The starting design was a 124-residue nanobody that rested all three of its CDR loops on its target, a minor capsid protein.

Target sequence: MSILADLQVALESLDVPIETGVFSDTAPSKYMVIVPMSDRFDLHSDNLPCIDVQEARISIYSKGSYTALKNQVVQLLLASSFTITARSYIGFEDDTGYYHYNVDVAKHYEIGGN

Starting nanobody: QVQLQESGGGLEQAGDSLRLSCAASGLDISYYDMGWFRQAPGKEREFVAYITEGIGNTYYTNSVKGRFTISRDNAKNTVYLQMNSLKPEDTAVYYCARGLPGYRMTSVKGASYWGQGTQVTVSS

The two are predicted to dock like this:
């Protein structure tokens, strides 16, 4: 179970490219990057630690207004089992013309029986 | 005003190790990919290594894999390049740079806000 894979599925209905590596060609006018952040275990009071808390970031890049895409991303994540932990406007990149906005999320996963 | 300040270069013998630092000001590196490039005399500036935002996936040019390690300390707003098993071919001015959206940081097109560089010289 992976937050990165779950985010890909949750956001696939948007008609906006999701990059999980680097573009080989000129990037589109709007795109998103799913960025792995930290993972941590969380302790249970009833048993050994069995929760894996995975964190990720959706970095939104947009030439022109980013607001509609940002709102759509937030709505899809709220309709799913993700926790939104931060939303941040980062800045405007004069050299490339992209606005940069981040949505940080977390999700809890049960640790499998290995 | 964005500034990247490289330091830690010097004269080393083949097989030695050296650690470069890149201190950033006017920029919070935690939001960006960060990287190192180098330029040998008479050659074009070339990609060495970059580290992504977040947990920091790392990427290296083939000639330095297994010898160089890029890392970042977001609390100190600093990027590092640990260079082990140095070779004379590693002689160059090393530059720190910030990643640009829309491009791979494996080429100079994907990097900006270059520092002034720090000289690394490796004798045989």
């Amino acid at each position: 179970m992976s937050i990165l894979a779950d985010l890909q599925v949750a956001l696939e209905s948007l008609d906006v490219p999701i990059e999980t590596g680097v573009f080989s060609d000129t990037a589109p006018s709007k795109y998103m990057v799913i960025v792995p952040m930290s993972d941590r275990f969380d302790l249970h009071s009833d048993n050994l630690p069995c929760i894996d808390v995975q964190e990720a970031r959706i970095s939104i890049y947009s030439k022109g207004s980013y607001t509609a895409l940002k709102n759509q991303v937030v709505q899809l994540l709220l309709a799913s089992s993700f926790t939104i932990t931060a939303r941040s406007y980062i800045g405007f990149e004069d050299d490339t013309g992209y606005y940069h906005y981040n949505v940080d999320v977390a999700k809890h996963y049960e640790i499998g029986g290995n | 005003q964005v500034q990247l300040q490289e330091s830690g270069g010097g004269l080393e013998q083949a097989g030695d190790s050296l650690r470069l630092s890149c201190a950033a000001s006017g920029l919070d590196i935690s939001y960006y990919d960060m990287g190192w490039f180098r330029q040998a005399p008479g050659k074009e500036r070339e990609f060495v290594a970059y580290i992504t935002e977040g947990i920091g996936n790392t990427y290296y040019t083939n000639s330095v894999k297994g010898r160089f390690t890029i890392s970042r300390d977001n609390a100190k707003n600093t990027v590092y390049l640990q260079m082990n098993s140095l070779k004379p071919e590693d002689t160059a001015v090393y530059y720190c740079a910030r990643g640009l959206p829309g491009y791979r940081m494996t080429s100079v097109k994907g990097a900006s806000y270059w520092g002034q560089g720090t000289q690394v010289t490796v004798s045989s």

Numbering runs sequentially along each chain, without an antibody scheme. In CDR1, Tyr31 lay against target Ile90. In CDR2, Glu53 formed a salt bridge with target Arg57, and Ile55 paired its backbone with that of target Pro36. In CDR3, Arg98 bridged to target Glu93, while residues 101 to 104 reached from target Phe23 across to Thr96. All structures and outcomes were computed, and none was measured experimentally.

## Round 1: positions 102 and 103

The binder received tyrosine in place of Gly102, whose backbone hydrogen-bonded to target Tyr31, and phenylalanine in place of Tyr103, which touched target Thr96. The modelled interface improved, making this the incumbent, the best design so far and the base for further swaps.

The pose shifted. Tyr102 met target Ala27, Pro28 and Tyr31, and Phe103 lay along target Ser24 to Ala27. Binder Tyr32 gained target His100 and binder Arg98 gained target Asp95, although binder Glu53 and Pro101 lost some contacts. Together, the rings probably covered the target loop better.

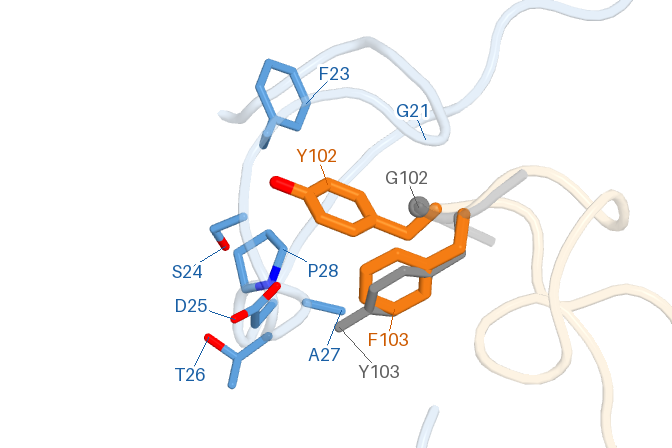
Tyrosine in place of Gly102 and phenylalanine in place of Tyr103 near target Phe23 to Pro28, with the old binder laid onto the new pose (old side chains gray, new orange, target blue). The close-ups each come from a single predicted structure, whose polar contacts are dashed; the description keeps to bonds found in a majority of the models.

## Round 2: positions 31 and 101

Leucine went in place of binder Tyr31, then touching target Arg57 and Ile90, and tyrosine in place of Pro101, which touched target Tyr61. The modelled interface deteriorated. Leu31 kept only Ile90, and although Tyr101 added target Val33, other CDR3 contacts fell away. Either the lost ring at 31 or a less rigid CDR3 could explain this.

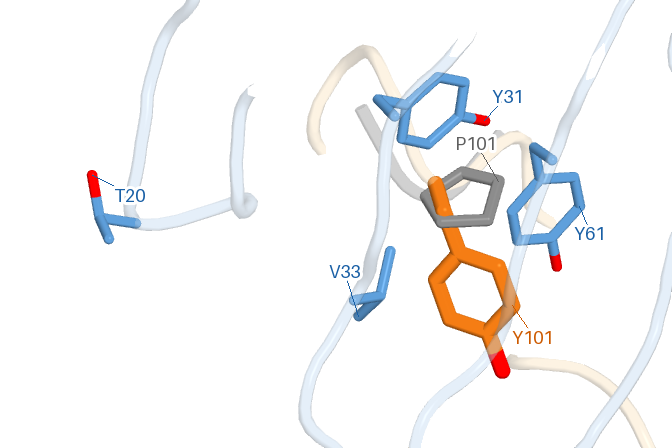
Tyrosine in place of Pro101, near target Val33 and Tyr61.

## Round 3: positions 31 and 102

This round put phenylalanine in place of binder Tyr31, beside target Arg57 and Ile90, and asparagine in place of Tyr102, beside target Ala27, Pro28 and Tyr31. The modelled interface deteriorated sharply, leaving no reliable pose. A small polar amide may have been a poor substitute for the ring at 102.

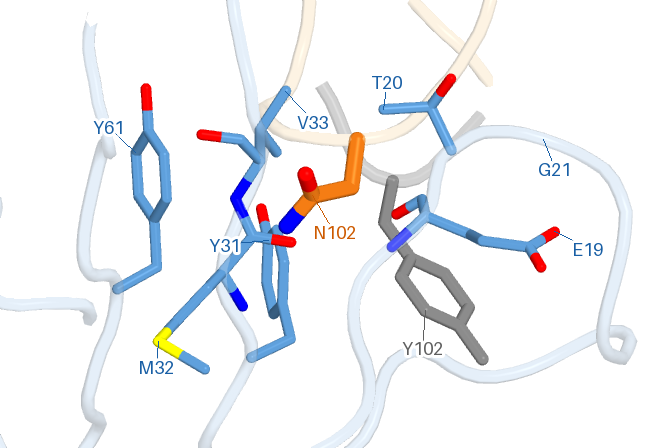
Asparagine in place of Tyr102, overlaid on the earlier pose near target Glu19 and Tyr31.

## Round 4: positions 55, 103 and 112

The swaps were threonine in place of Ile55, isoleucine in place of Phe103 and alanine in place of Ser112. The old residues respectively touched target Pro36 and Met37, lined target Ser24 to Ala27, and hydrogen-bonded to target Asp95. A large deterioration followed, and the binder could not be placed with confidence. Altered packing or the missing hydroxyl might have been responsible.

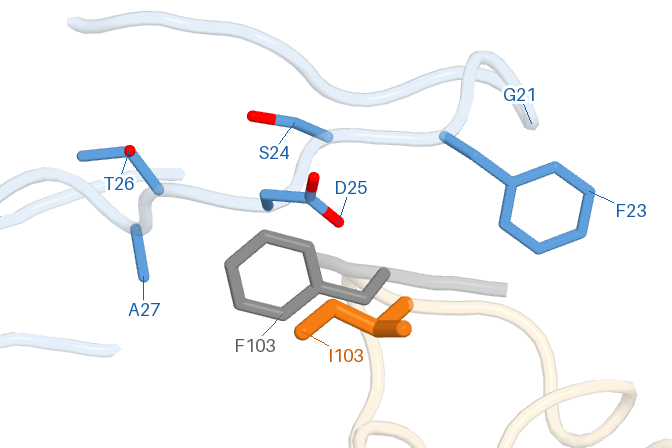
Isoleucine in place of Phe103, near target Ser24 to Ala27.

## Round 5: positions 53, 54 and 103

Alanine in place of Glu53, the partner of target Val35 and Arg57, came with leucine in place of Gly54, which grazed target Pro36 and Met37, and tyrosine in place of Phe103, along target Ser24 to Ala27. The modelled interface deteriorated greatly, with no trustworthy pose. Losing the salt bridge was one plausible cause, but it was not isolated.

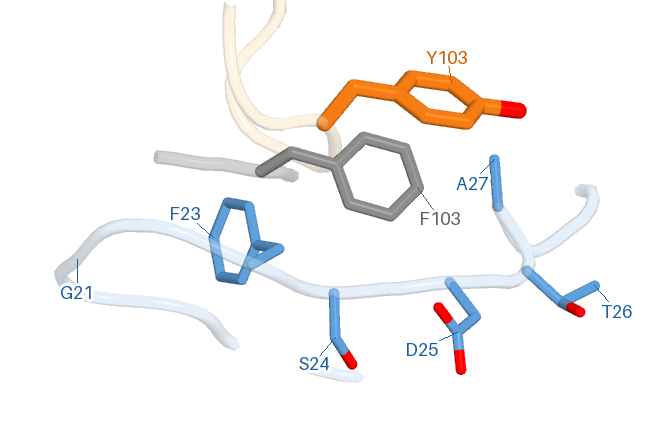
Tyrosine in place of Phe103, near target Phe23 to Ala27.

## Round 6: positions 31 and 102

Phenylalanine again went in place of binder Tyr31, against target Arg57 and Ile90, now with tryptophan in place of Tyr102, against target Ala27, Pro28 and Tyr31. The modelled interface improved, and both swaps were kept.

Both residues retained those partners, and Trp102 also reached target Pro17 and Glu19. This variant differed from that of round 3 only at 102, so tryptophan was clearly favored over asparagine, probably because its broad ring covered more surface.

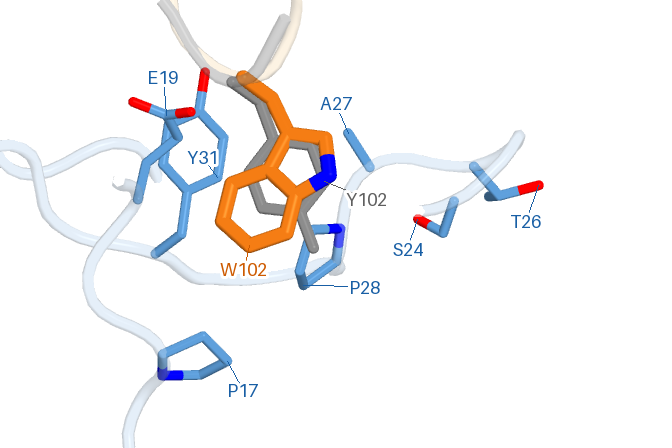
Tryptophan in place of Tyr102, near target Pro17, Glu19, Pro28 and Tyr31.

## Round 7: positions 100, 104 and 113

The binder took methionine in place of Leu100, glutamine in place of Arg104 and histidine in place of Tyr113. Leu100 had brushed target Asp95 and Thr96, Arg104 had touched target Gly21, and Tyr113 had hydrogen-bonded to target Asp94 and Asp95. The modelled interface deteriorated severely.

Met100 met target Thr96 and Gln104 met target Val22, but His113 hardly reached the aspartates, and binder Tyr32 lost its hydrogen bonds to target Glu93 and His100. These polar losses probably outweighed the new packing.

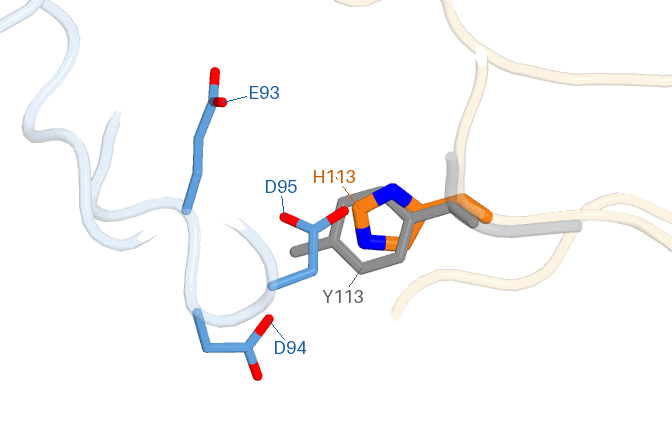
Histidine in place of Tyr113, near target Glu93 to Asp95.

## Round 8: positions 55, 102 and 104

Next came arginine in place of Ile55, on target Pro36 and Met37, glycine in place of Trp102, on the patch around target Pro28, and isoleucine in place of Arg104, on target Gly21. The deterioration was large, and no dependable pose emerged. Removing the indole and putting a charge on a nonpolar patch were both likely costs.

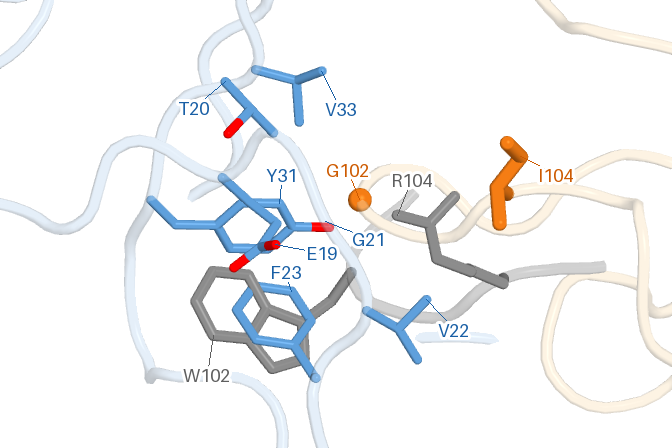
Glycine in place of Trp102 and isoleucine in place of Arg104, near target Glu19 to Phe23.

## Round 9: positions 28 and 31

Threonine went in place of Asp28, which had no lasting target contact, and tyrosine in place of Phe31, which touched target Arg57 and Ile90. The pair improved the modelled interface and entered the incumbent. Thr28 found no steady partner, binder Tyr31 packed as phenylalanine had, and binder Tyr32 lost a hydrogen bond to target Glu93. The contacts did not explain the gain.

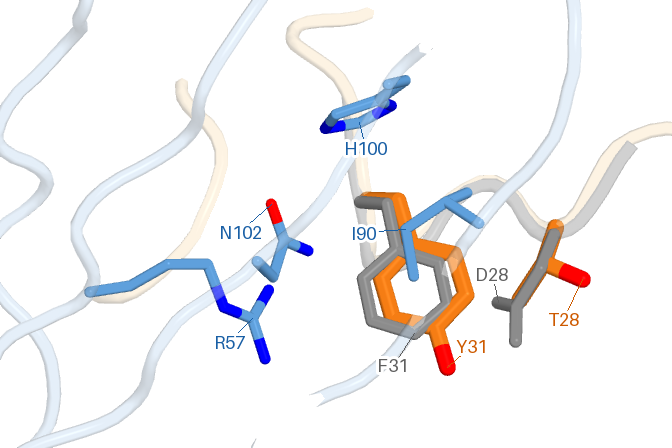
Tyrosine in place of Phe31 and threonine in place of Asp28, with target Arg57 and Ile90.

## Round 10: positions 103 and 104

Tryptophan in place of Phe103, then on target Asp25 and Ala27, accompanied glutamine in place of Arg104, then hydrogen-bonded to the backbone of target Gly21. The modelled interface was essentially unchanged, so the incumbent stayed. Trp103 kept Ala27 and hydrogen-bonded to the backbone of target Ser24, Gln104 touched target Phe23, and binder Tyr32 regained target Glu93. Gains and losses apparently balanced.

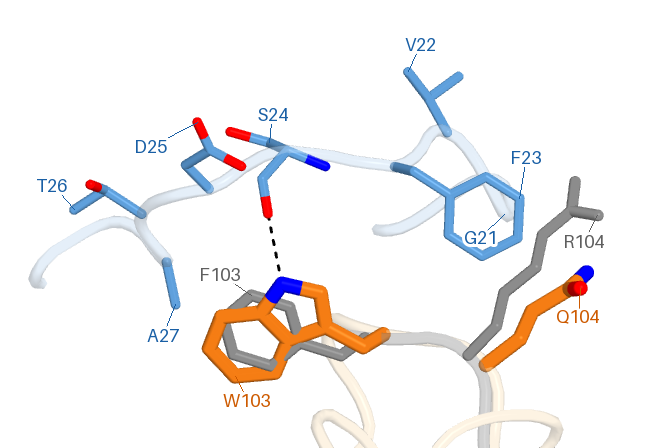
Tryptophan in place of Phe103 and glutamine in place of Arg104, near target Gly21 to Ala27.

## Round 11: positions 53, 55 and 100

This round tried serine in place of Glu53, asparagine in place of Ile55 and tryptophan in place of Leu100. The first two had engaged target Val35 to Met37 and Arg57, while Leu100 grazed target Thr96. The modelled interface deteriorated steeply and the pose became uncertain, perhaps because CDR2 lost both a charge and a nonpolar side chain.

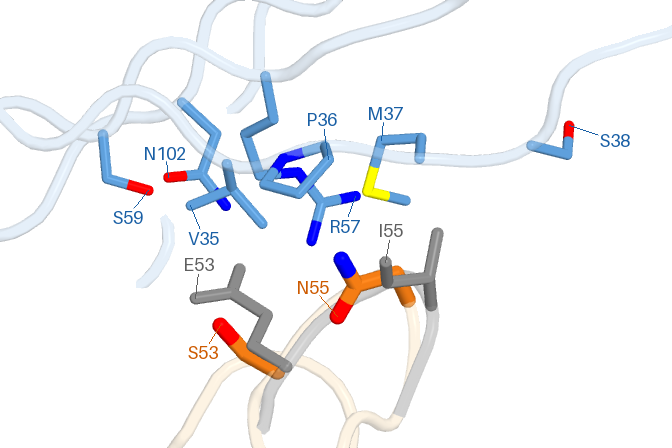
Serine in place of Glu53 and asparagine in place of Ile55, overlaid on the earlier pose near target Pro36 and Arg57.

## Round 12: positions 55 and 98

Proline went in place of Ile55, backbone-bonded to target Pro36, and asparagine in place of Arg98, salt-bridged to target Glu93. The modelled interface deteriorated heavily, without a credible pose. Proline lacks a backbone NH and asparagine lacks a charge, so either interaction could have failed.

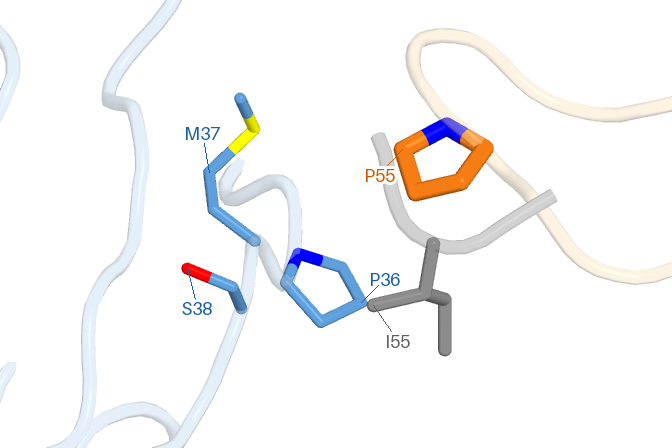
Proline in place of Ile55, overlaid on the earlier pose near target Pro36 to Ser38.

## Round 13: positions 31 and 103

Isoleucine in place of binder Tyr31, on target Arg57 and Ile90, was paired with valine in place of Phe103, on target Asp25 and Ala27. A severe deterioration left the binder's placement unresolved. Small branched side chains may have failed to cover what the flat rings had.

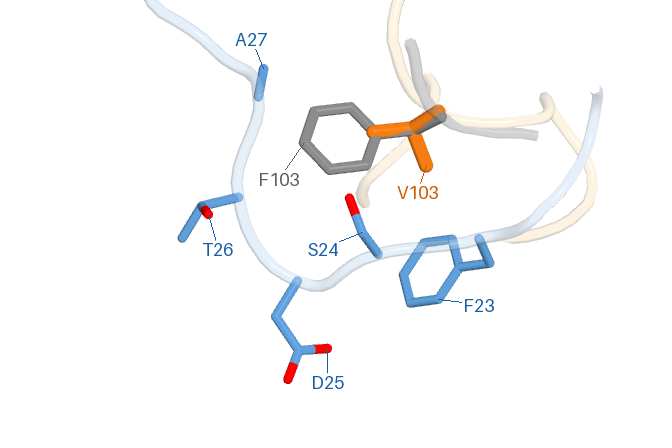
Valine in place of Phe103, overlaid on the earlier pose near target Phe23 to Ala27.

## Round 14: positions 30, 100 and 113

The swaps were glutamate in place of Ser30, arginine in place of Leu100 and proline in place of Tyr113. Ser30 had skimmed target Arg57 and Leu100 target Thr96, while Tyr113 had hydrogen-bonded to target Asp94 and touched Asp95. The modelled interface improved, and all three were carried forward.

Glu30 still only skimmed Arg57, Arg100 settled against Thr96, and Pro113 kept Asp95 without the bond to Asp94. Binder Arg98 added packing against target Glu93. Extra positive charge may have suited this acidic loop, though no swap was tested alone.

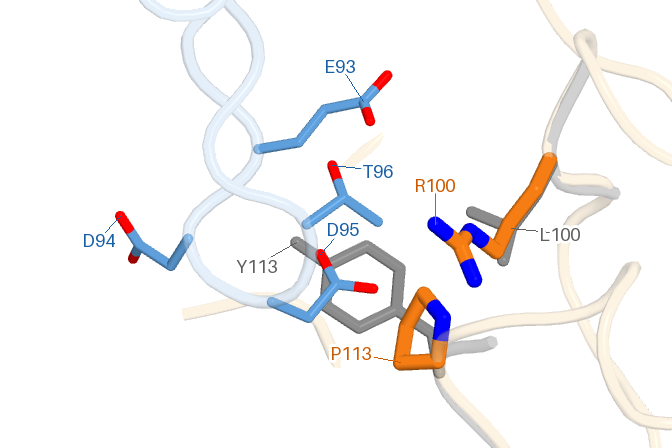
Proline in place of Tyr113 and arginine in place of Leu100, near target Glu93 to Thr96.

## Round 15: positions 104 and 109

Isoleucine went in place of Arg104, by then only brushing target Gly21 and Phe23, and glycine in place of Lys109, which lay against target Asp25 and hydrogen-bonded to its backbone. The modelled interface deteriorated. Ile104 rested on Phe23, but Gly109 made no steady contact, suggesting that the lysine's hold mattered.

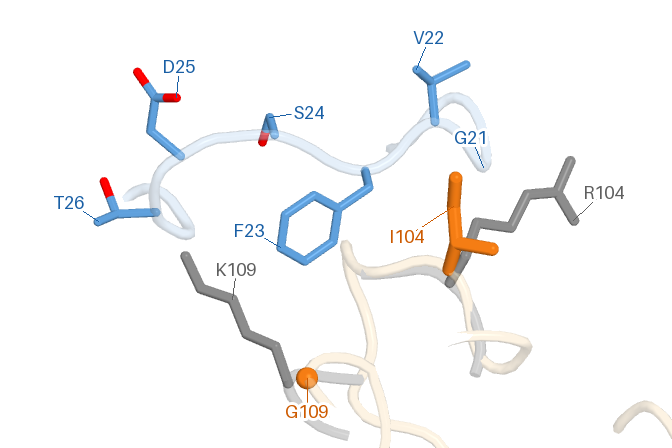
Isoleucine in place of Arg104 and glycine in place of Lys109, near target Phe23 and Asp25.

## Round 16: positions 30 and 31

CDR1 received phenylalanine in place of Glu30, at the edge of target Arg57, and tryptophan in place of Tyr31, against target Arg57 and Ile90. With these, the modelled interface deteriorated. Both new residues kept the same partners, so the contacts offered no explanation.

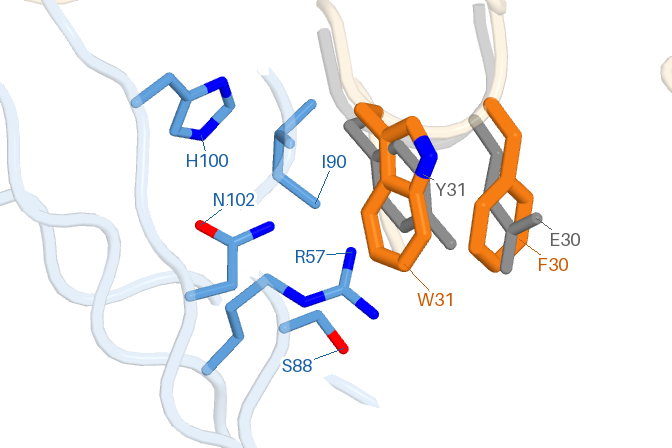
Tryptophan in place of binder Tyr31 and phenylalanine in place of Glu30, near target Arg57 and Ile90.

## Round 17: positions 32 and 113

Serine went in place of Tyr32, which touched and hydrogen-bonded to target His100, and glutamine in place of Pro113, on target Asp95. The result was a deterioration. Gln113 added a hydrogen bond to Asp95, but Ser32 lost steady contact, and binder Arg100 and Lys109 lost packing on target Thr96 and Asp25. Serine was probably too short to reach the histidine.

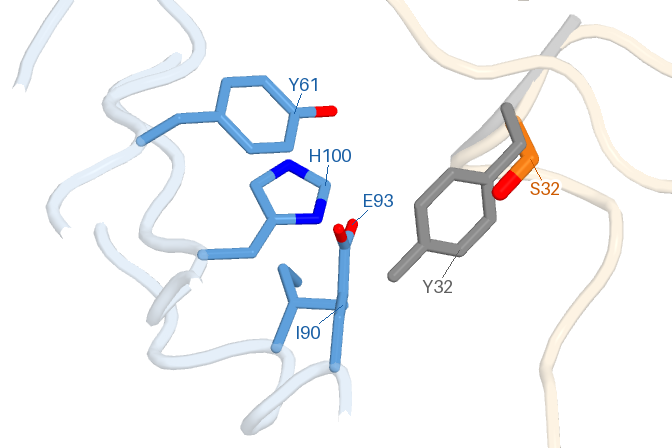
Serine in place of Tyr32, near target Glu93 and His100.

## What the predictions favored

The design from round 14 was the best overall, with a confidently predicted interface far better than the starting one.

Final nanobody: QVQLQESGGGLEQAGDSLRLSCAASGLTIEYYDMGWFRQAPGKEREFVAYITEGIGNTYYTNSVKGRFTISRDNAKNTVYLQMNSLKPEDTAVYYCARGRPWFRMTSVKGASPWGQGTQVTVSS

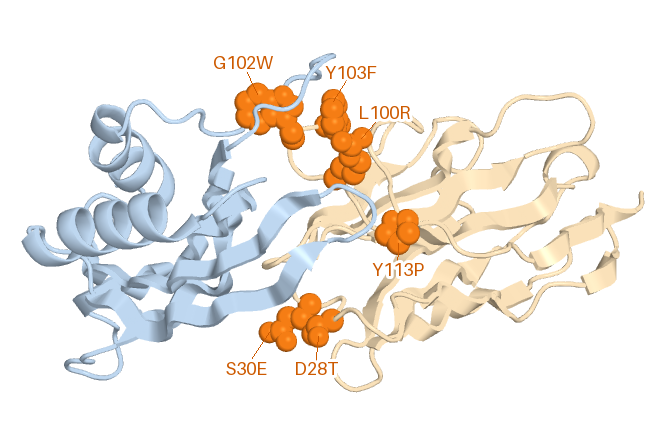
The final complex, with the target pale blue, the binder pale orange and side chains that differ from the start as orange spheres.

The predictions favored aromatic residues over the target's Ser24 to Pro28 loop: tryptophan at binder position 102 and phenylalanine at 103, where tryptophan also seemed tolerated, with binder Lys109 holding target Asp25. At the acidic target loop from Glu93 to Thr96, they favored a binder carrying Arg98 and Arg100, supported by a hydrogen bond from Ser112 and packing from Pro113.

On the target's strands, the preferred design set Tyr31 against target Arg57 and Ile90, Tyr32 against target His100, acidic Glu53 against target Arg57, and nonpolar Ile55 along target Pro36 and Met37. Because swaps came in groups, the cautions remained inferences: avoid small side chains at binder positions 32, 102, 103 and 109, aliphatic residues or tryptophan at 31, polar residues or proline at 55, and loss of charge at 53 or 98.